# Shaping a minibinder against a MobC family protein

The target is a MobC family plasmid mobilization relaxosome protein from Desulfovibrionaceae.

Target sequence: MSRDQWIKIRVSEEEKAQFEAKAAAAGMTLADLVRHRLASFRLRKTSTEREALLQLARIGNNLNQIARWVNTYKGGLDTIEVVSRLDAILRELRLR

Starting minibinder, 91 residues: SDDEKAKFLAAAIVLLVVIVAKFSKDRKEAIDMIKKVLENNNISVDEAIDGIEKVFKGDESKPLKEAKDAADSLGVSKEELIKILEEVKKQ

Co-folded model of the target and the binder:
Amino acid sequence: MSRDQWIKIRVSEEEKAQFEAKAAAAGMTLADLVRHRLASFRLRKTSTEREALLQLARIGNNLNQIARWVNTYKGGLDTIEVVSRLDAILRELRLR
Amino acid sequence: SDDEKAKFLAAAIVLLVVIVAKFSKDRKEAIDMIKKVLENNNISVDEAIDGIEKVFKGDESKPLKEAKDAADSLGVSKEELIKILEEVKKQ
């Protein structure tokens, strides 16, 4: 195991005592506890929120493009393609 | 959030109806296309009318405002959109 790097953090006296007590209660060194918790930590809620925001941004961009196209409406408007795009947007919005 | 999805849904419905009403060859084709899209997505006509009401309520939310602006730009009134959806309901 090649552990030749450092992570250094400042903690209060109370924080240090609490972390050491938790490690002792778990039968671990403090270093093992820290490594275990950081390795298992997941940004699950943040990642899910980011994915939802990206989906809404894509839908918003597609709706904006359709709205701008409507405002400039050039000859040869492909109603079938626009309806297909709106159908796909509605499908994404109805899916859970 | 569910509220944001509802706003995007309302905006997409208004854009659908406005575009199909303005650019379809005739009224029957427009109604058939709208009906098909609503059925494909399990959207009732009453839900679609609620979406039109939400867009025309004057909410400054970006998707709602842009959908209303598109309808206004093409000269399509709230009443015309609702009338089209009532015709879809009759089929």

The site is largely helical. Its nonpolar surface includes target L56, L63, V70, L77, V82, L86, L90 and L93, accompanied by polar N64, R68, N71, D87 and R94. Binder helix 1 lies along the nonpolar surface, helix 2 and the residues just after it meet target D87 and R94, and helix 4 runs past target N64 and N71.

All structures and outcomes here are computed, and none is confirmed by experiment. Each variant is compared with its parent, the best design up to that point.

## Helix 4 and the start of helix 1

In the P63->N variant, predicted recognition of the target is better. The proline in binder helix 4 has no steady target contact, whereas asparagine brushes target G60, L63 and N64. Binder E66 also gains a salt bridge with target R68, and binder L15 meets target I66. Proline fits poorly within helices, so removing it may let helix 4 settle against the target. This variant becomes the parent.

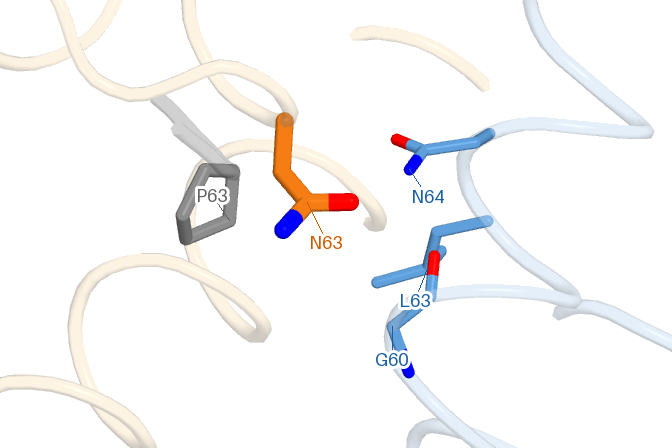
Binder P63->N beside target G60, L63 and N64, with the old side chain gray, the new one orange and target residues blue. Throughout, dashed lines are the polar contacts of just the one model drawn; the description keeps to bonds found in a majority of the models.

The E66->A variant seems, in the prediction, to bind less strongly than the parent. Glutamate on helix 4 rests against target N64 and forms the salt bridge with R68, while alanine only grazes target N64 and A67. Losing the charge pair is the likely cost, although binder L15 also loses target I66. E66 stays.

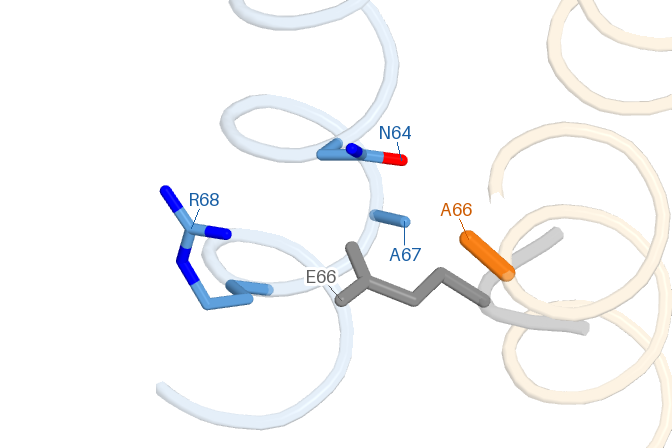
Binder E66->A with target N64, A67 and R68.

With E4->M, F8->I, V37->I and K62->E in place, the binder is predicted to outperform the parent. On helix 1, M4 lies against target L56 and A57, where the parent's glutamate has no lasting contact. Binder I8 keeps target L56, G60 and L93 but gives up I59 and L63. On helix 2, I37 trades packing against target D87 for light contact with V83, D87 and L90. On helix 4, E62 replaces a like-charge encounter with target R68 by a salt bridge. The charge reversal and the added packing are both plausible benefits, but no mutation can be credited alone. All four are carried forward.

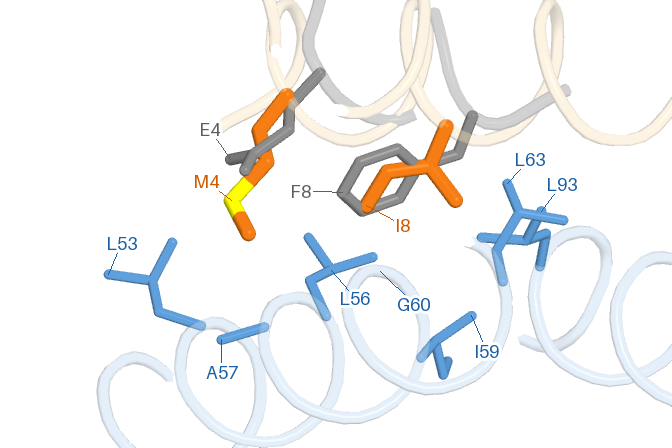
Binder F8->I and E4->M near target L56, A57, I59, G60, L63 and L93.

## Helix 2 and the flanking contacts

Together, L9->Q, N41->S, E66->D and S73->A are a large loss for predicted binding. In the parent, binder L9 covers target L93, and binder N41 on helix 2 hydrogen-bonds to target D87, R94 and the backbone of R91. Binder E66 pairs with target R68, while binder S73 hydrogen-bonds to target N71 and K74. The variant cannot be placed reliably on the target, so its contacts are unknown and the damage cannot be divided among the mutations. The parent stands.

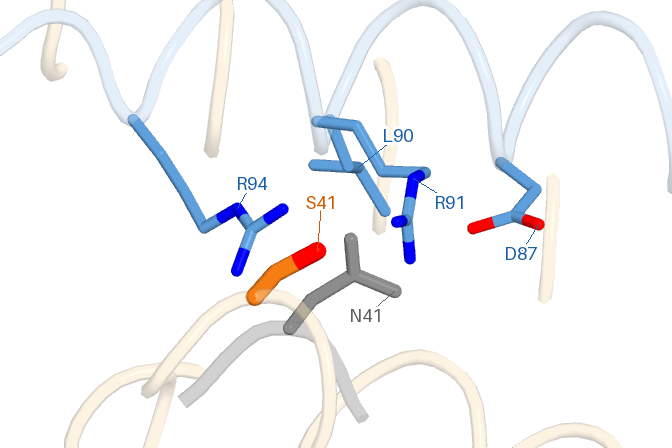
Binder N41->S with target D87, L90, R91 and R94.

The next variant combines M4->Q, L16->F, N41->M and D69->K, and is predicted to bind far more weakly than the parent. It alters binder M4 against target L56 and A57, binder L16 against target V83 and L86, the N41 hydrogen bonds, and binder D69, which only skims target N71. No dependable bound arrangement emerges. Lost polar bonds or added bulk could each be responsible, and none of the mutations is kept.

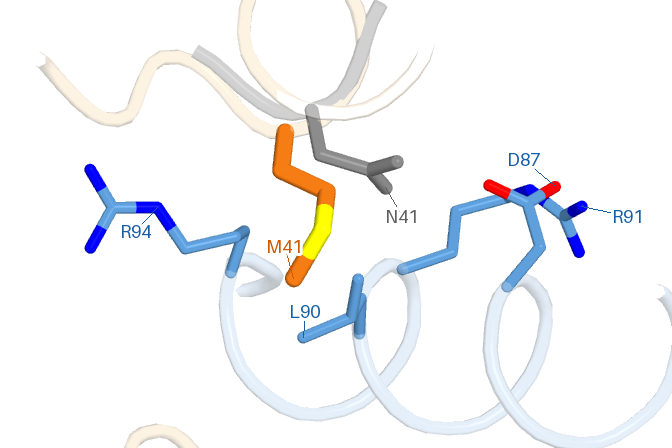
Binder N41->M, overlaid on the parent's pose, with target D87, L90, R91 and R94.

After F23->Y, the computed affinity is about the same. Phenylalanine on helix 1 touches target G75 and T79. Tyrosine keeps T79 and exchanges the G75 contact for a hydrogen bond to the backbone of target K74. A new hydrogen bond need not be a net gain, perhaps because both partners could otherwise bond to water. The parent keeps F23.

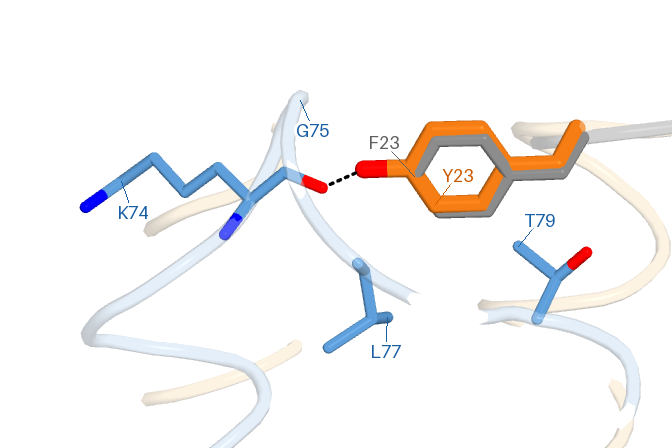
Binder F23->Y with target K74, G75, L77 and T79.

In the A70->R variant, modelled recognition of the target is poorer. The small alanine on helix 4 sits against target V70. Arginine keeps that contact and adds hydrogen bonds to target N71 and the backbone of target A67. However, binder S73 loses its bond to target N71, binder E66 its packing against target R68, and binder F23 its contact with target G75. The long side chain appears to gain contacts at its neighbors' expense, and A70 is retained.

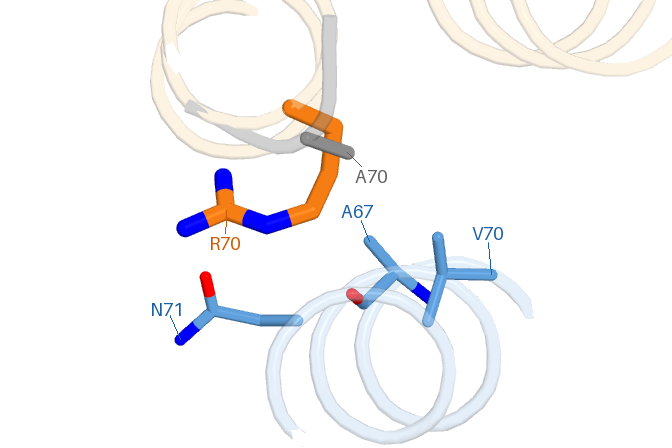
Binder A70->R with target A67, V70 and N71.

The prediction suggests that the N41->L variant binds far less strongly than the parent. Leucine is close to asparagine in size, but its side chain cannot hydrogen-bond to target D87 or the backbone of R91. The variant has no trustworthy placement on the target. Because this mutation stands alone, it points to the polar amide at binder position 41 as an important anchor. N41 stays.

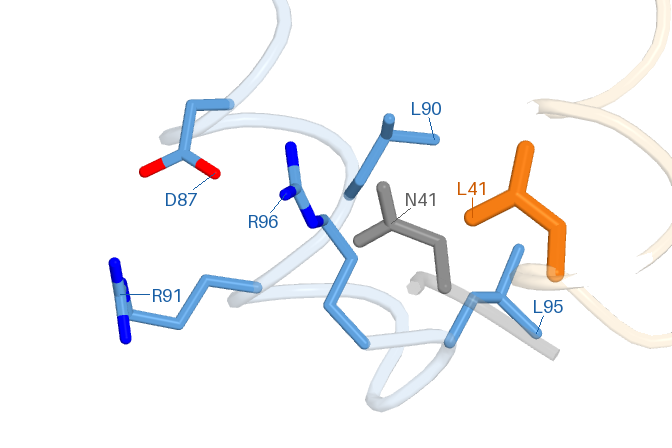
Binder N41->L near target D87, L90 and R91.

## Along helices 1 and 4

With L16->W in place, the binder is expected to fall far short of the parent. Leucine in the middle of helix 1 fits against target V83 and L86, whereas the tryptophan variant yields no convincing complex. Both residues are hydrophobic, so the likely problem is shape: a large, rigid ring may not fit between the helices. The mutation is dropped.

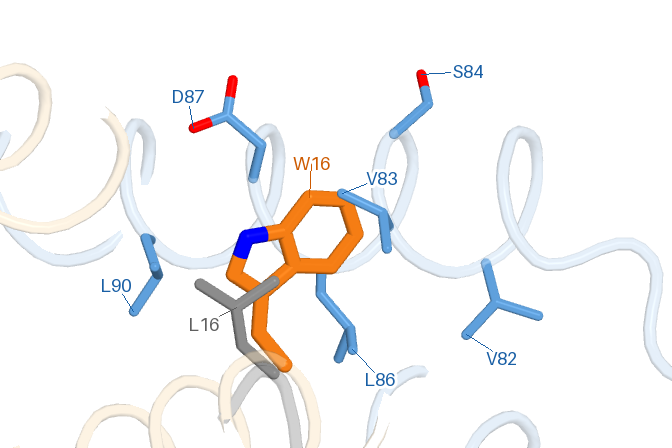
Binder L16->W, overlaid on the parent's pose, near target V82, V83, L86 and L90.

N63->Q is roughly neutral for predicted binding. In the current parent, binder N63 hydrogen-bonds to target N64 and the backbone of G60. Glutamine instead leans on target G60, L63 and N64. Binder E62 gains a hydrogen bond to target N64, while binder E66 and L16 lose some packing. Either amide seems to serve, consistent with the earlier gain coming from the removal of proline. N63 remains.

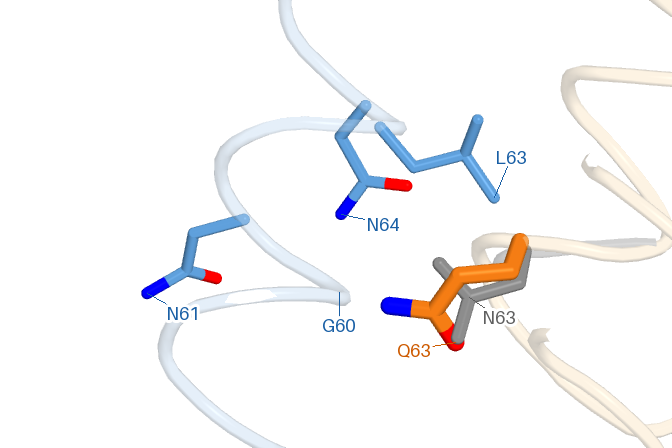
Binder N63->Q with target G60, N61, L63 and N64.

Another variant carries L15->Q, F23->I, E66->Q and L74->M, and is computed to bind much more weakly than the parent. Beforehand, binder L15 nestles among target L63, A67 and L86, binder F23 meets target G75 and T79, binder E66 pairs with target R68, and binder L74 covers target V70 and K74. The variant's position is too uncertain to read contacts from. Burying a polar group at 15 and removing the charge at 66 are reasonable suspects, but neither is isolated. The parent is unchanged.

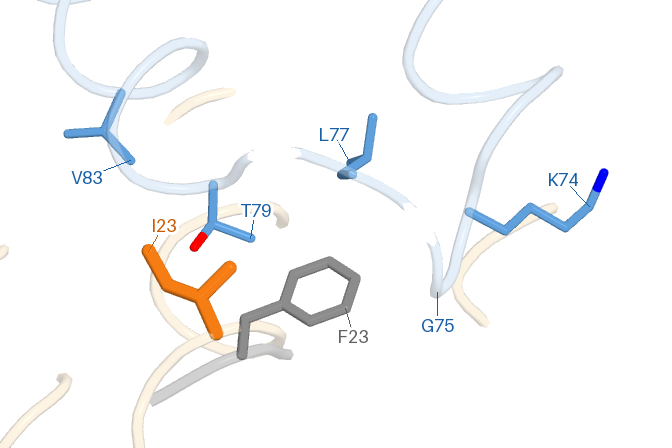
Binder F23->I, overlaid on the parent's pose, near target K74, G75, L77 and T79.

After L74->E, the predicted affinity is lower. Leucine on binder helix 4 presses against target V70 and K74, while glutamate hardly reaches either and forms no salt bridge with the lysine. Helix 1 also loses contacts with target V83 and G75. This spot seems to reward nonpolar packing despite the nearby positive charge, and the leucine is kept.

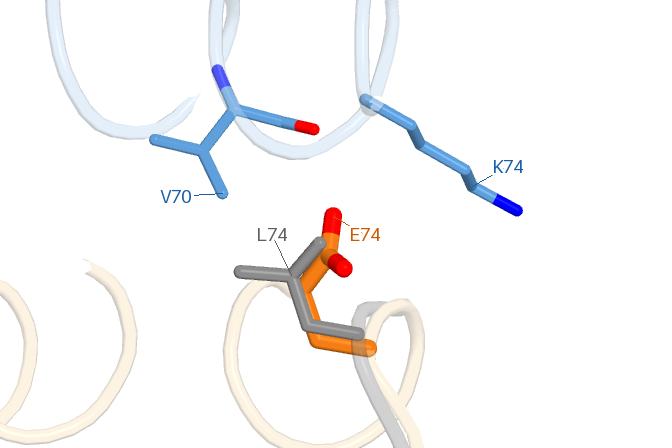
Binder L74->E with target V70 and K74.

## Around the target's C-terminal end

In the variant with I8->T, F23->I, N41->F and N42->D, predicted recognition is far poorer. The parent uses I8 against target L56, G60 and L93, and F23 against target G75 and T79. Its N41 supplies the polar anchor, and its loop residue N42 makes a backbone hydrogen bond with target R94. No reliable binding geometry is found for the variant. Losing the N41 amide could be enough, judging by N41->L, although the other mutations may contribute. All are discarded.

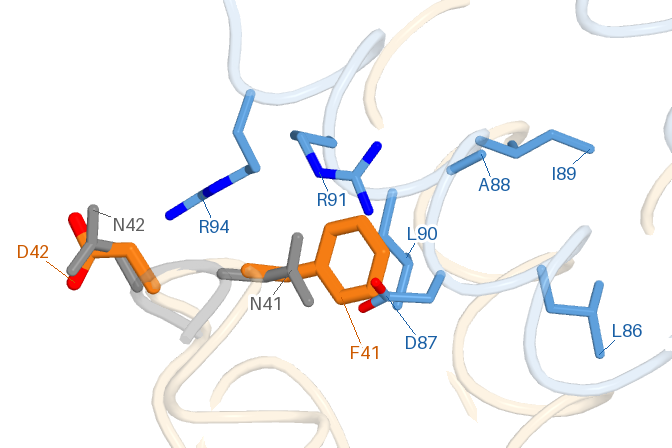
Binder N41->F and N42->D, overlaid on the parent's pose, near target D87, L90, R91 and R94.

The variant with S1->N, M4->I, K5->F and A67->V appears, as modelled, to bind much less strongly than the parent. Binder S1 and binder A67 make only glancing contacts in the parent. Binder M4 covers target L56 and A57, while binder K5 lies along target L56 and L93 and hydrogen-bonds to the L93 backbone. Positions 4 and 5 thus seem to have more to lose, but without a credible complex the cause remains unresolved. The parent stands.

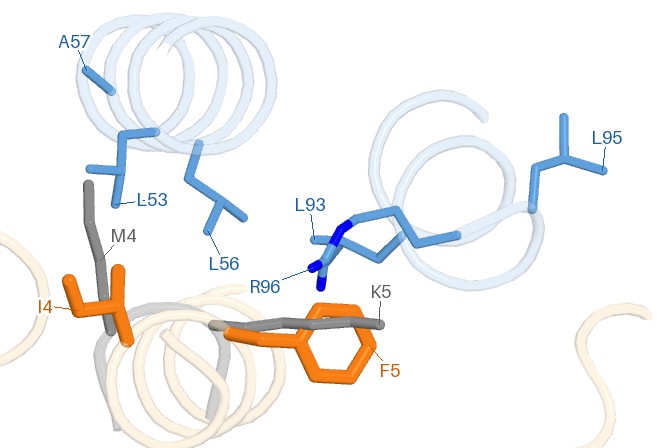
Binder K5->F and M4->I near target L56, A57, L93 and R96.

## The middle of helix 1

With I19->V in place, the binder is predicted to outperform the parent by a wide margin. Isoleucine contacts target V70 and T79. Valine, one carbon smaller, keeps V70 and meets target L77 and V82 instead of T79, while binder L16 loses target V83. The shorter side chain may let helix 1 seat better against nonpolar partners, although the contacts do not fully explain so large a gain. This variant becomes the parent.

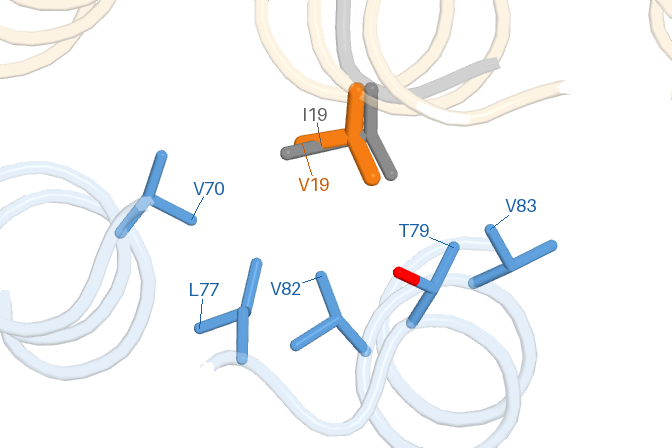
Binder I19->V near target V70, L77, T79 and V82.

L16->M is essentially neutral for computed binding. Methionine rests on target L86 just as leucine does, and binder V20 picks up target V83. A flexible side chain of similar volume apparently fits where the bulky tryptophan does not. L16 is retained.

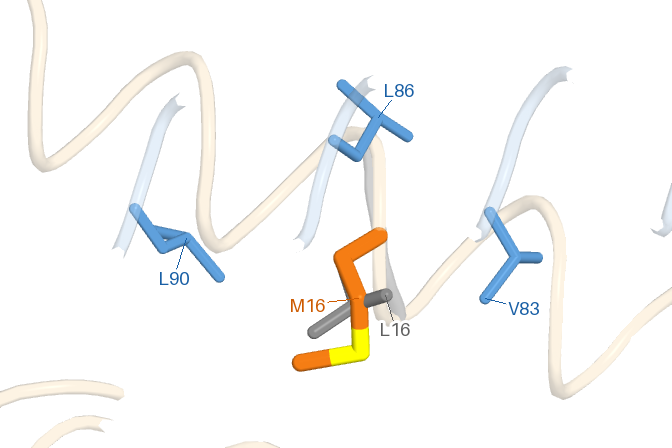
Binder L16->M with target V83, L86 and L90.

## The interface as a whole

The best design carries E4->M, F8->I, I19->V, V37->I, K62->E and P63->N. Its interface is modelled with confidence, and its predicted binding is far better than that of the starting design.

Final sequence: SDDMKAKILAAAIVLLVVVVAKFSKDRKEAIDMIKKILENNNISVDEAIDGIEKVFKGDESENLKEAKDAADSLGVSKEELIKILEEVKKQ

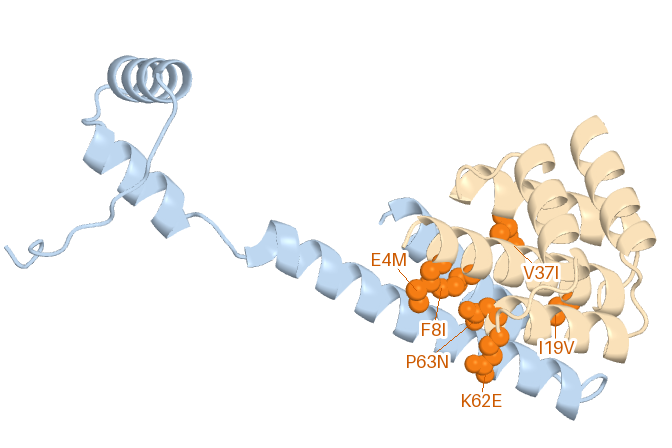
The whole final complex, with the target pale blue, the binder pale orange and side chains that differ from the start as orange spheres.

The predictions favor a hydrophobic face on binder helix 1, formed by M4, I8, L9, A12, L15, L16, V19 and F23. Size matters along it: valine is preferred to isoleucine at 19, leucine or methionine suits 16, and phenylalanine or tyrosine suits 23.

Beside that face, they favor binder asparagine 41 for its hydrogen bonds around target D87 and R91. On helix 4, they favor an amide at 63, a small residue at 70, leucine at 74, and glutamate at 66 facing target R68. Binder E62 joins that charge pairing, although its benefit is not tested alone.

The predictions argue against tryptophan at binder position 16, a nonpolar replacement at 41, proline at 63, alanine at 66, arginine at 70 and glutamate at 74.